The target is a PF09969 family protein from Leptospira, possibly a single domain of it.

Target sequence: MGKKIWTLREAKEVLPTIIEITSEYYEKCSVLAKELRASIYPENVMETKEAEIADLVQSWSGQMLALGLDVKGLWLVDFDHGKGYYCWTWGEDDVMYEHGYNDGFRSRKLIEKPSEDSDDGNQ

Starting nanobody (VHH), numbered sequentially along the chain: QVQLQESGGGLVQAGGSLRLSCAASGSISIFKSVGWYRQAPGKQREFVAISYGESADYAGSVKGRFTISRDNAKNTVYLQMNSLEPEDTAVYYCNVDSILGDYWGQGTQVTVSA

The predicted pose of the binder on its target:
Amino acid sequence: MGKKIWTLREAKEVLPTIIEITSEYYEKCSVLAKELRASIYPENVMETKEAEIADLVQSWSGQMLALGLDVKGLWLVDFDHGKGYYCWTWGEDDVMYEHGYNDGFRSRKLIEKPSEDSDDGNQ
Amino acid sequence: QVQLQESGGGLVQAGGSLRLSCAASGSISIFKSVGWYRQAPGKQREFVAISYGESADYAGSVKGRFTISRDNAKNTVYLQMNSLEPEDTAVYYCNVDSILGDYWGQGTQVTVSA
């Protein structure tokens, strides 16, 4: 199956699922990270907990890939829209940002107004 | 819990190159991002470069001249600095934003002479 190309509408429609899945992984990782920062375990137990976090991150990444997303970093996914990426990270409640194929998260910018008013204004 | 050690700074003539290294304790696979910042005397710390895994972003003043990279096997992040200019003179800091928290190195001095 070829790589999915997203419309903004499709990205917004799937976002609740992305948020739900990501929230569960984020919470599990946060609990383990809190335990590791408290340093209350022997080294071998702490190494096991670090491995658990890595496994959770890999599992989360796999679920995002299965949805057709590009995983660009921890809790950070991109929707390939054919000319660049719509961009979302944990903590954002909507798909609001985009960036070019040669740009990254820090260079992302707000998506223009709905296409009816701004469709031909940018090209 | 995460400790960062920068190295590779020094004195270099304008037009020259340096490669900074940042060695991290622990696995870098749990890092959300790794980056480089710099602080010149009397100025605030400013962004230089950041990596979010497969992607990277750069400050406009260094884009095209600096490259961030990493070696996962060595848990090390690099900043290759080419075509250095006197205004690049600063203390360079490695930063990691991980699931475990936000961590900073001690910094390494880069001095670019005319």

All structures and binding changes described here are computational predictions, untested by experiment.

Trial 1 combined D57S in the binder's CDR2 with I99W in CDR3 and ranked below the starting design. The mutations removed a negative charge and added a bulky ring, but neither design settled into a reliable pose, so contacts could not explain the result.

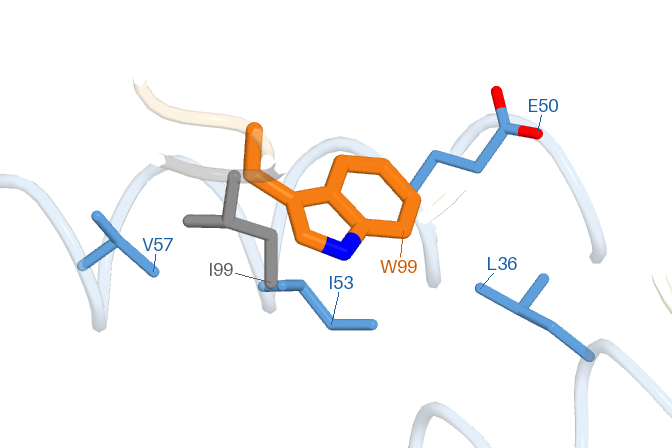
I99W near target Leu36, Glu50, Ile53 and Val57, with the old binder laid onto the new pose (old side chain gray, new orange, target residues blue). Here and below, any dashes link polar atoms that lie close in one sampled model; the discussion ignores those that don't recur across predictions.

Trial 2 made L100K and Y103F, both in CDR3, for a predicted loss. A hydrophobic side chain became charged and a tyrosine lost its hydroxyl. With the pose still uncertain, neither could be singled out.

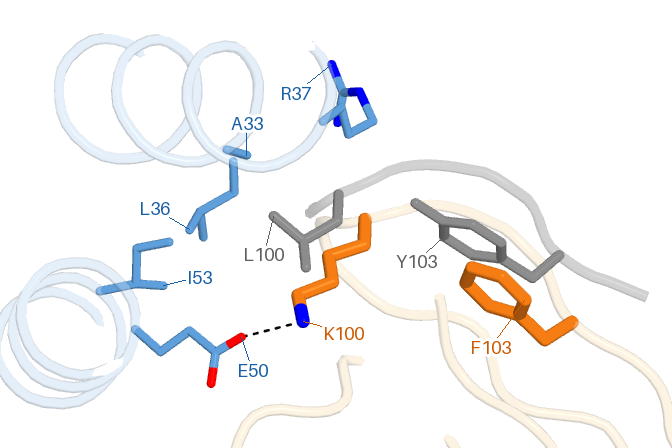
L100K and Y103F with target Ala33, Leu36, Arg37, Glu50 and Ile53.

In trial 3, Y52M and D57S in CDR2 weakened the modelled interaction. A flexible chain replaced an aromatic ring and the acid was again removed, but there was no dependable pose to interpret.

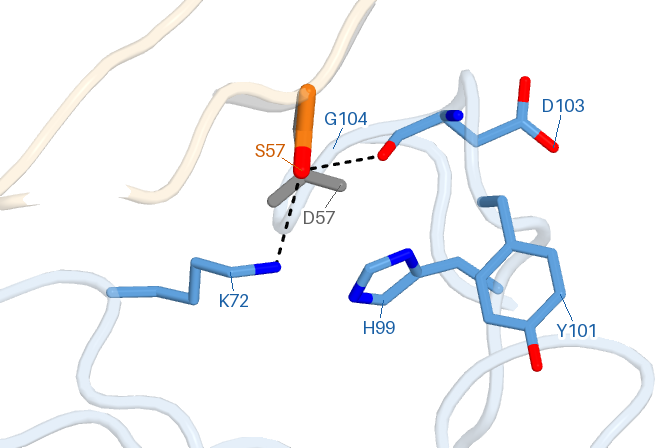
D57S near target Lys72, His99, Tyr101, Asp103 and Gly104, with the old binder laid onto the new pose.

Trial 4 introduced S27N and S29V in CDR1 and ranked higher than the start. A credible pose emerged, with binder Asn27 grazing target Glu50 and Ala54, and binder Val29 grazing target Val57. Valine plausibly suited this nonpolar helical surface better than serine, though such faint contacts explained little. The pair became part of the best design so far.

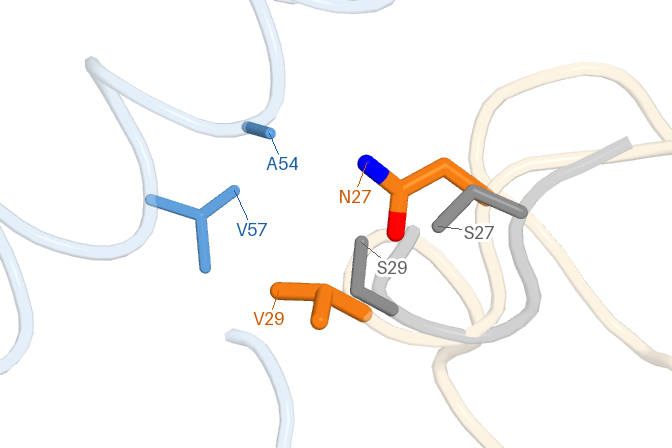
S27N and S29V beside target Ala54 and Val57.

Trial 5 added I50L and A56P in CDR2, and the modelled interaction got stronger. Binder Leu50 rested against target Arg106, which isoleucine had only brushed, while Pro56, like alanine, skimmed target Gly104. Binder Tyr52 gained hydrogen bonds to target Thr89 and the Leu74 backbone, and binder Glu54 met target Lys72, although binder Asp57 lost its bond to the target's Gly104 backbone. The loop may have seated better as a whole. Both mutations were kept.

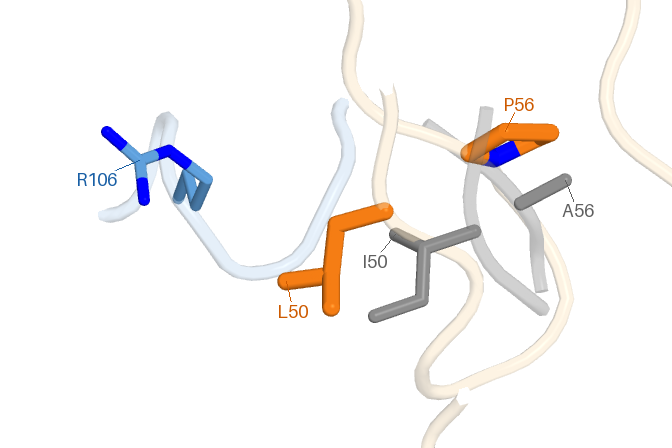
I50L and A56P with target Arg106.

Trial 6, I99V in CDR3, left the ranking essentially unchanged. Binder Ile99 had lain against target Cys29, Ile53 and Leu74, whereas the shorter valine retained only Ile53. The extra reach apparently mattered little, and isoleucine stayed.

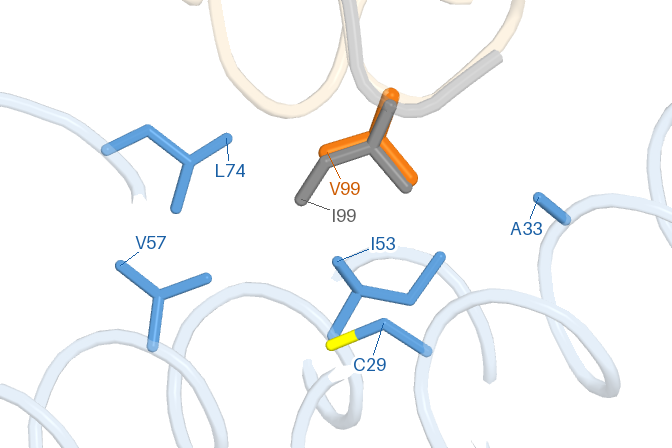
I99V among target Cys29, Ala33, Ile53, Val57 and Leu74.

Trial 7 paired S55G in CDR2 with Y103K in CDR3 and brought a large predicted loss. Binder Ser55 had lightly touched the target loop from Tyr101 to Phe105, and glycine touched less of it. Binder position 103 had no stable contact before or after. New hydrogen bonds, from the binder's Gln1 backbone to target Glu50 and binder Glu54 to target Tyr85, did not compensate. Glycine may have loosened CDR2, but the contacts left the size of the drop unexplained.

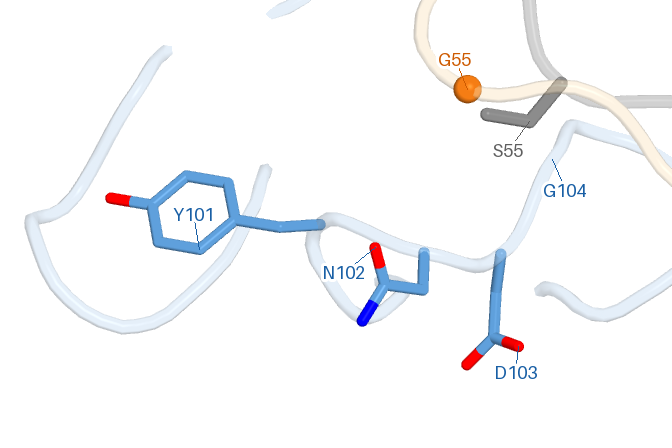
S55G beside target Tyr101, Asn102, Asp103 and Gly104.

Trial 8 made the single CDR1 mutation K32R, a predicted gain. Lysine had leaned on target Leu74. Arginine kept that contact, reached target Trp75, and hydrogen-bonded to target Thr89 and the Trp90 backbone, while binder Tyr52 also settled against Thr89. Since the charge was unchanged, the benefit probably came from the longer side chain and its broad, hydrogen-donating guanidinium group. Arg32 was carried forward.

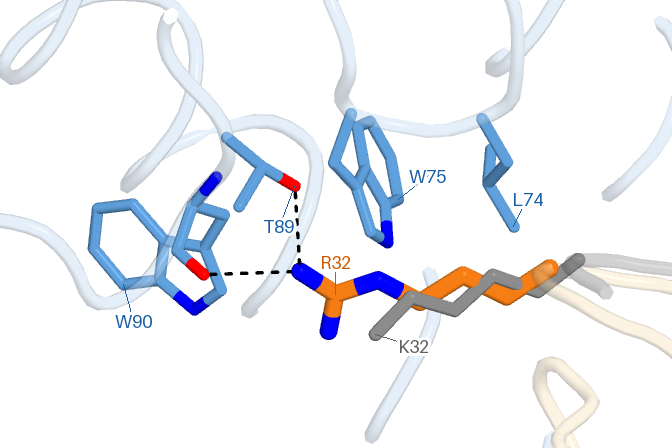
K32R with target Leu74, Trp75, Thr89 and Trp90.

With D57R in CDR2, trial 9 ranked far below the best design so far. Binder Asp57 had nestled against target Gly104, Phe105 and Arg106, hydrogen-bonding to the backbone from Phe105 to Ser107 and to the Ser107 side chain. With arginine, no reliable pose remained. A compact carboxylate can accept bonds from successive backbone amides, a role that a long, positive donor was unlikely to fill.

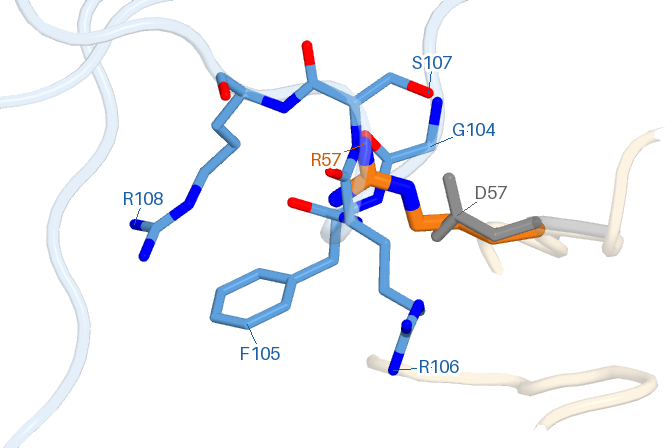
D57R near target Gly104, Phe105, Arg106, Ser107 and Arg108, with the variant laid onto the earlier design's pose.

Trial 10 joined F31I in CDR1 to L50F in CDR2 and strengthened the modelled interaction. Binder position 31 only grazed target Leu74 either way. Binder Phe50 covered target Phe105 and Arg106 as leucine had, perhaps offering them a better, flatter face. CDR1 also drew closer: binder Asn27 hydrogen-bonded to target Glu50, and binder Val29 and Ile30 packed against target Ile53 and Val57, respectively. Binder Asp57 stopped packing against target Phe105. Both mutations were retained, their contributions unresolved.

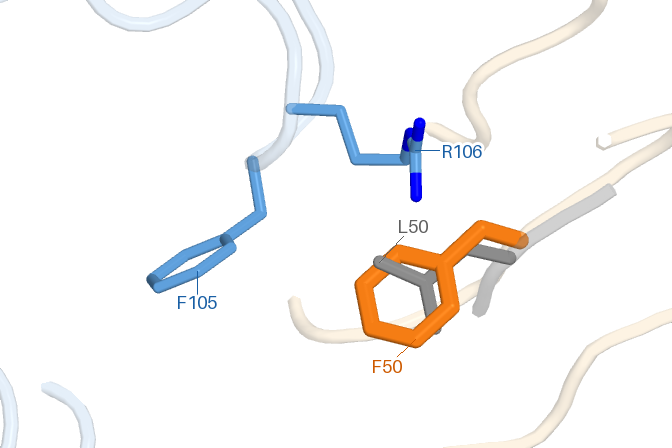
L50F with target Phe105 and Arg106.

Trial 11, Y52E in CDR2, made the modelled interaction much weaker. Binder Tyr52 had lain against target Leu76, Thr89 and Phe105 while hydrogen-bonding to Thr89 and the Leu74 backbone. Glutamate kept only the Leu76 and Phe105 contacts. Binder Arg32 lost its hold on target Trp75 and Trp90, and binder Ile30 left target Val57. New contacts, including a backbone bond from binder Gly53 to target Lys72, fell short. This largely hydrophobic site seemed to need the ring and its hydroxyl.

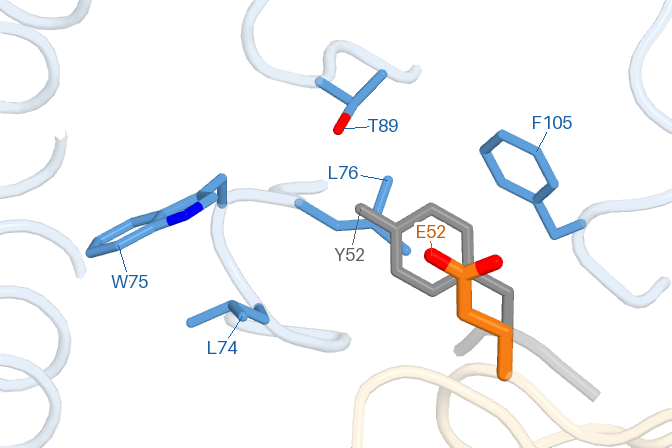
Y52E among target Leu74, Trp75, Leu76, Thr89 and Phe105.

Trial 12 tried F50Y in CDR2 with L100V in CDR3, with no appreciable predicted change. Tyrosine preserved the packing on target Phe105 and Arg106. Valine, like leucine, sat against target Ala33 and Leu36 and bonded through its backbone to target Arg37. Both conservative swaps appeared tolerable, but neither was adopted.

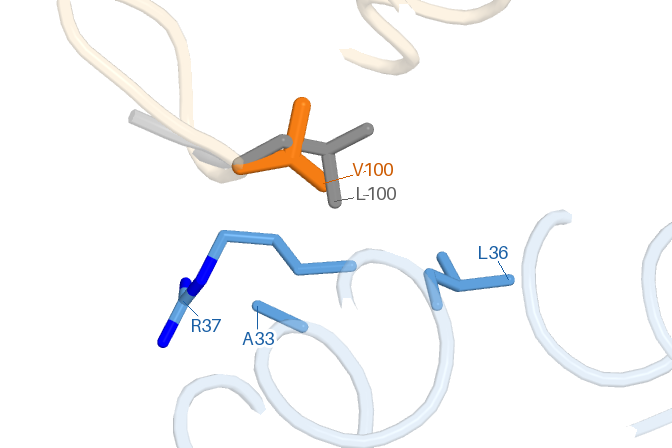
L100V beside target Ala33, Leu36 and Arg37.

Y52L in CDR2 and L100D in CDR3 made up trial 13, which ranked much lower. Binder Leu52 still met target Leu76 and Phe105 but lacked tyrosine's hydrogen bonds. Binder Asp100 kept target Ala33 and the bond to Arg37 but lost Leu36, which binder Val29 picked up. Binder Ile30, Arg32 and Ile99 also shed packing contacts. The missing hydroxyl, the charge on a nonpolar patch, or both could have been responsible.

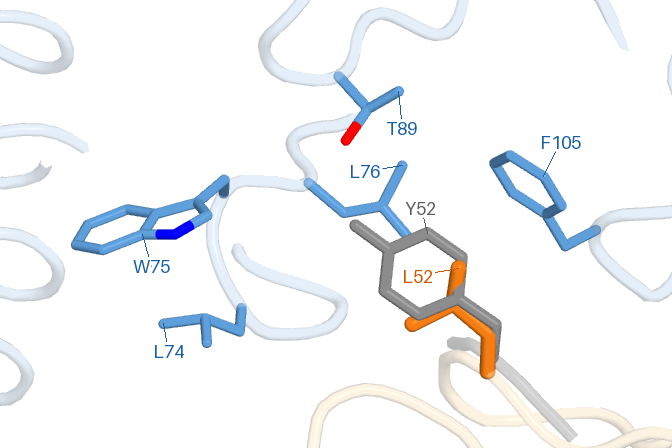
Y52L among target Leu74, Trp75, Leu76, Thr89 and Phe105.

A large predicted loss followed F50M and Y52D, both in CDR2, in trial 14. The two rings had shared target Phe105, with binder Phe50 also covering target Arg106 and Tyr52 bonding to the target's strands. Without them, the pose became unreliable. This agreed with the other replacements of Tyr52, so methionine's own effect remained unknown.

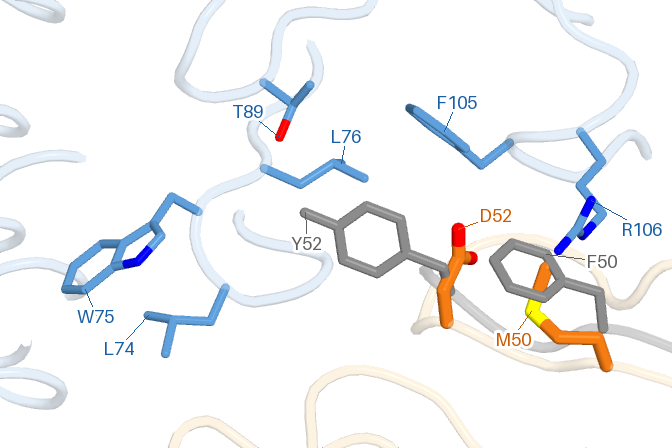
F50M and Y52D with target Leu74, Trp75, Leu76, Thr89, Phe105 and Arg106.

Trial 15 combined S55A and D57L in CDR2, and the modelled interaction weakened sharply. Binder Ser55 had hydrogen-bonded to the target's Asn102 backbone, and binder Asp57 to the target loop from Phe105 to Ser107. Neither nonpolar side chain could supply such bonds, and no trustworthy pose was found. Given trial 9, losing the aspartate may have been enough.

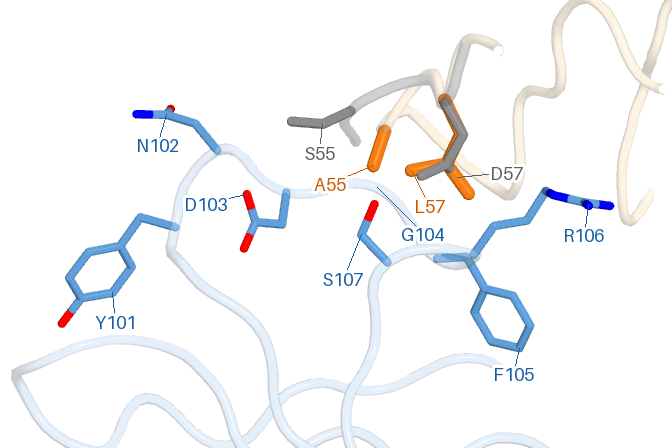
S55A and D57L along the target loop from Tyr101 to Ser107, with the variant laid onto the earlier design's pose.

Trial 16 made F50D in CDR2 and ranked far lower. Aspartate formed a salt bridge with target Arg106 but gave up the ring's packing on that residue and Phe105. Binder Tyr37 gained a hydrogen bond to Arg106, and binder Asp57 one to the target's Gly104 backbone, yet binder Arg32 lost its contacts with target Trp75, Thr89 and Trp90. Pairing charges apparently could not repay the lost packing and disturbed neighbors.

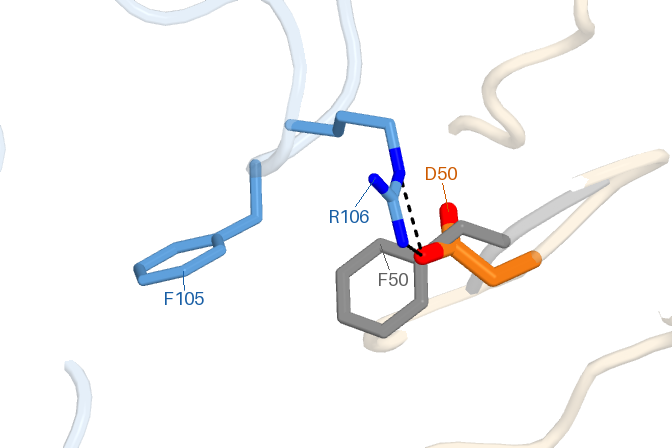
F50D with target Phe105 and Arg106.

The best design overall came from trial 10. It carried S27N, S29V, F31I, K32R, I50F and A56P, ranked far above the start and had a confidently predicted interface.

Final sequence: QVQLQESGGGLVQAGGSLRLSCAASGNIVIIRSVGWYRQAPGKQREFVAFSYGESPDYAGSVKGRFTISRDNAKNTVYLQMNSLEPEDTAVYYCNVDSILGDYWGQGTQVTVSA

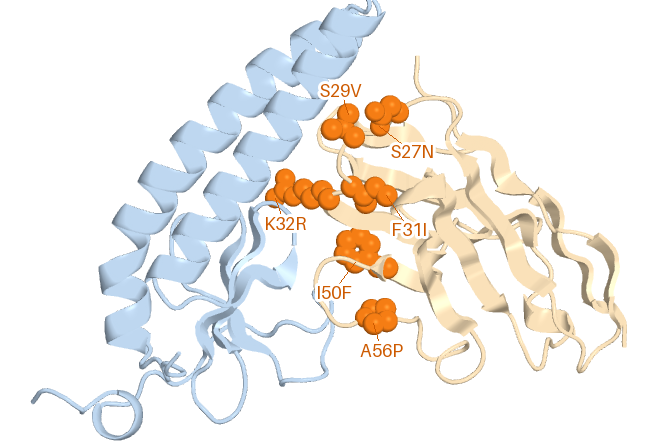
The whole final complex, with the target pale blue, the binder pale orange and side chains that differ from the start as orange spheres.

For this target, the predictions favor an interface centered on CDR2. Binder position 50 does best with an aromatic ring against target Phe105 and Arg106, the latter also contacted by framework Phe47. Position 52 favors tyrosine, which packs on target Leu76 and Phe105 while bonding to Thr89 and the Leu74 backbone. Position 57 favors aspartate, facing the target backbone from Phe105 to Ser107. In CDR1, arginine at 32 is preferred to lysine for reaching target Trp75, Thr89 and Trp90.

Around this core, the models favor aliphatic side chains at binder positions 29, 30, 99 and 100 against the target's helices, with valine apparently tolerated at the last two. Binder Asn27, Glu54 and Ser55 add polar links to target Glu50, Lys72 and Asn102, respectively, though none was tested alone. The predictions argue against acids at binder positions 50 and 52, even where a salt bridge forms, and against arginine at 57. Less certainly, because these came in pairs, they also disfavor aliphatic replacements at 52 or 57, removing the hydroxyl at 55 and placing a charge at 100.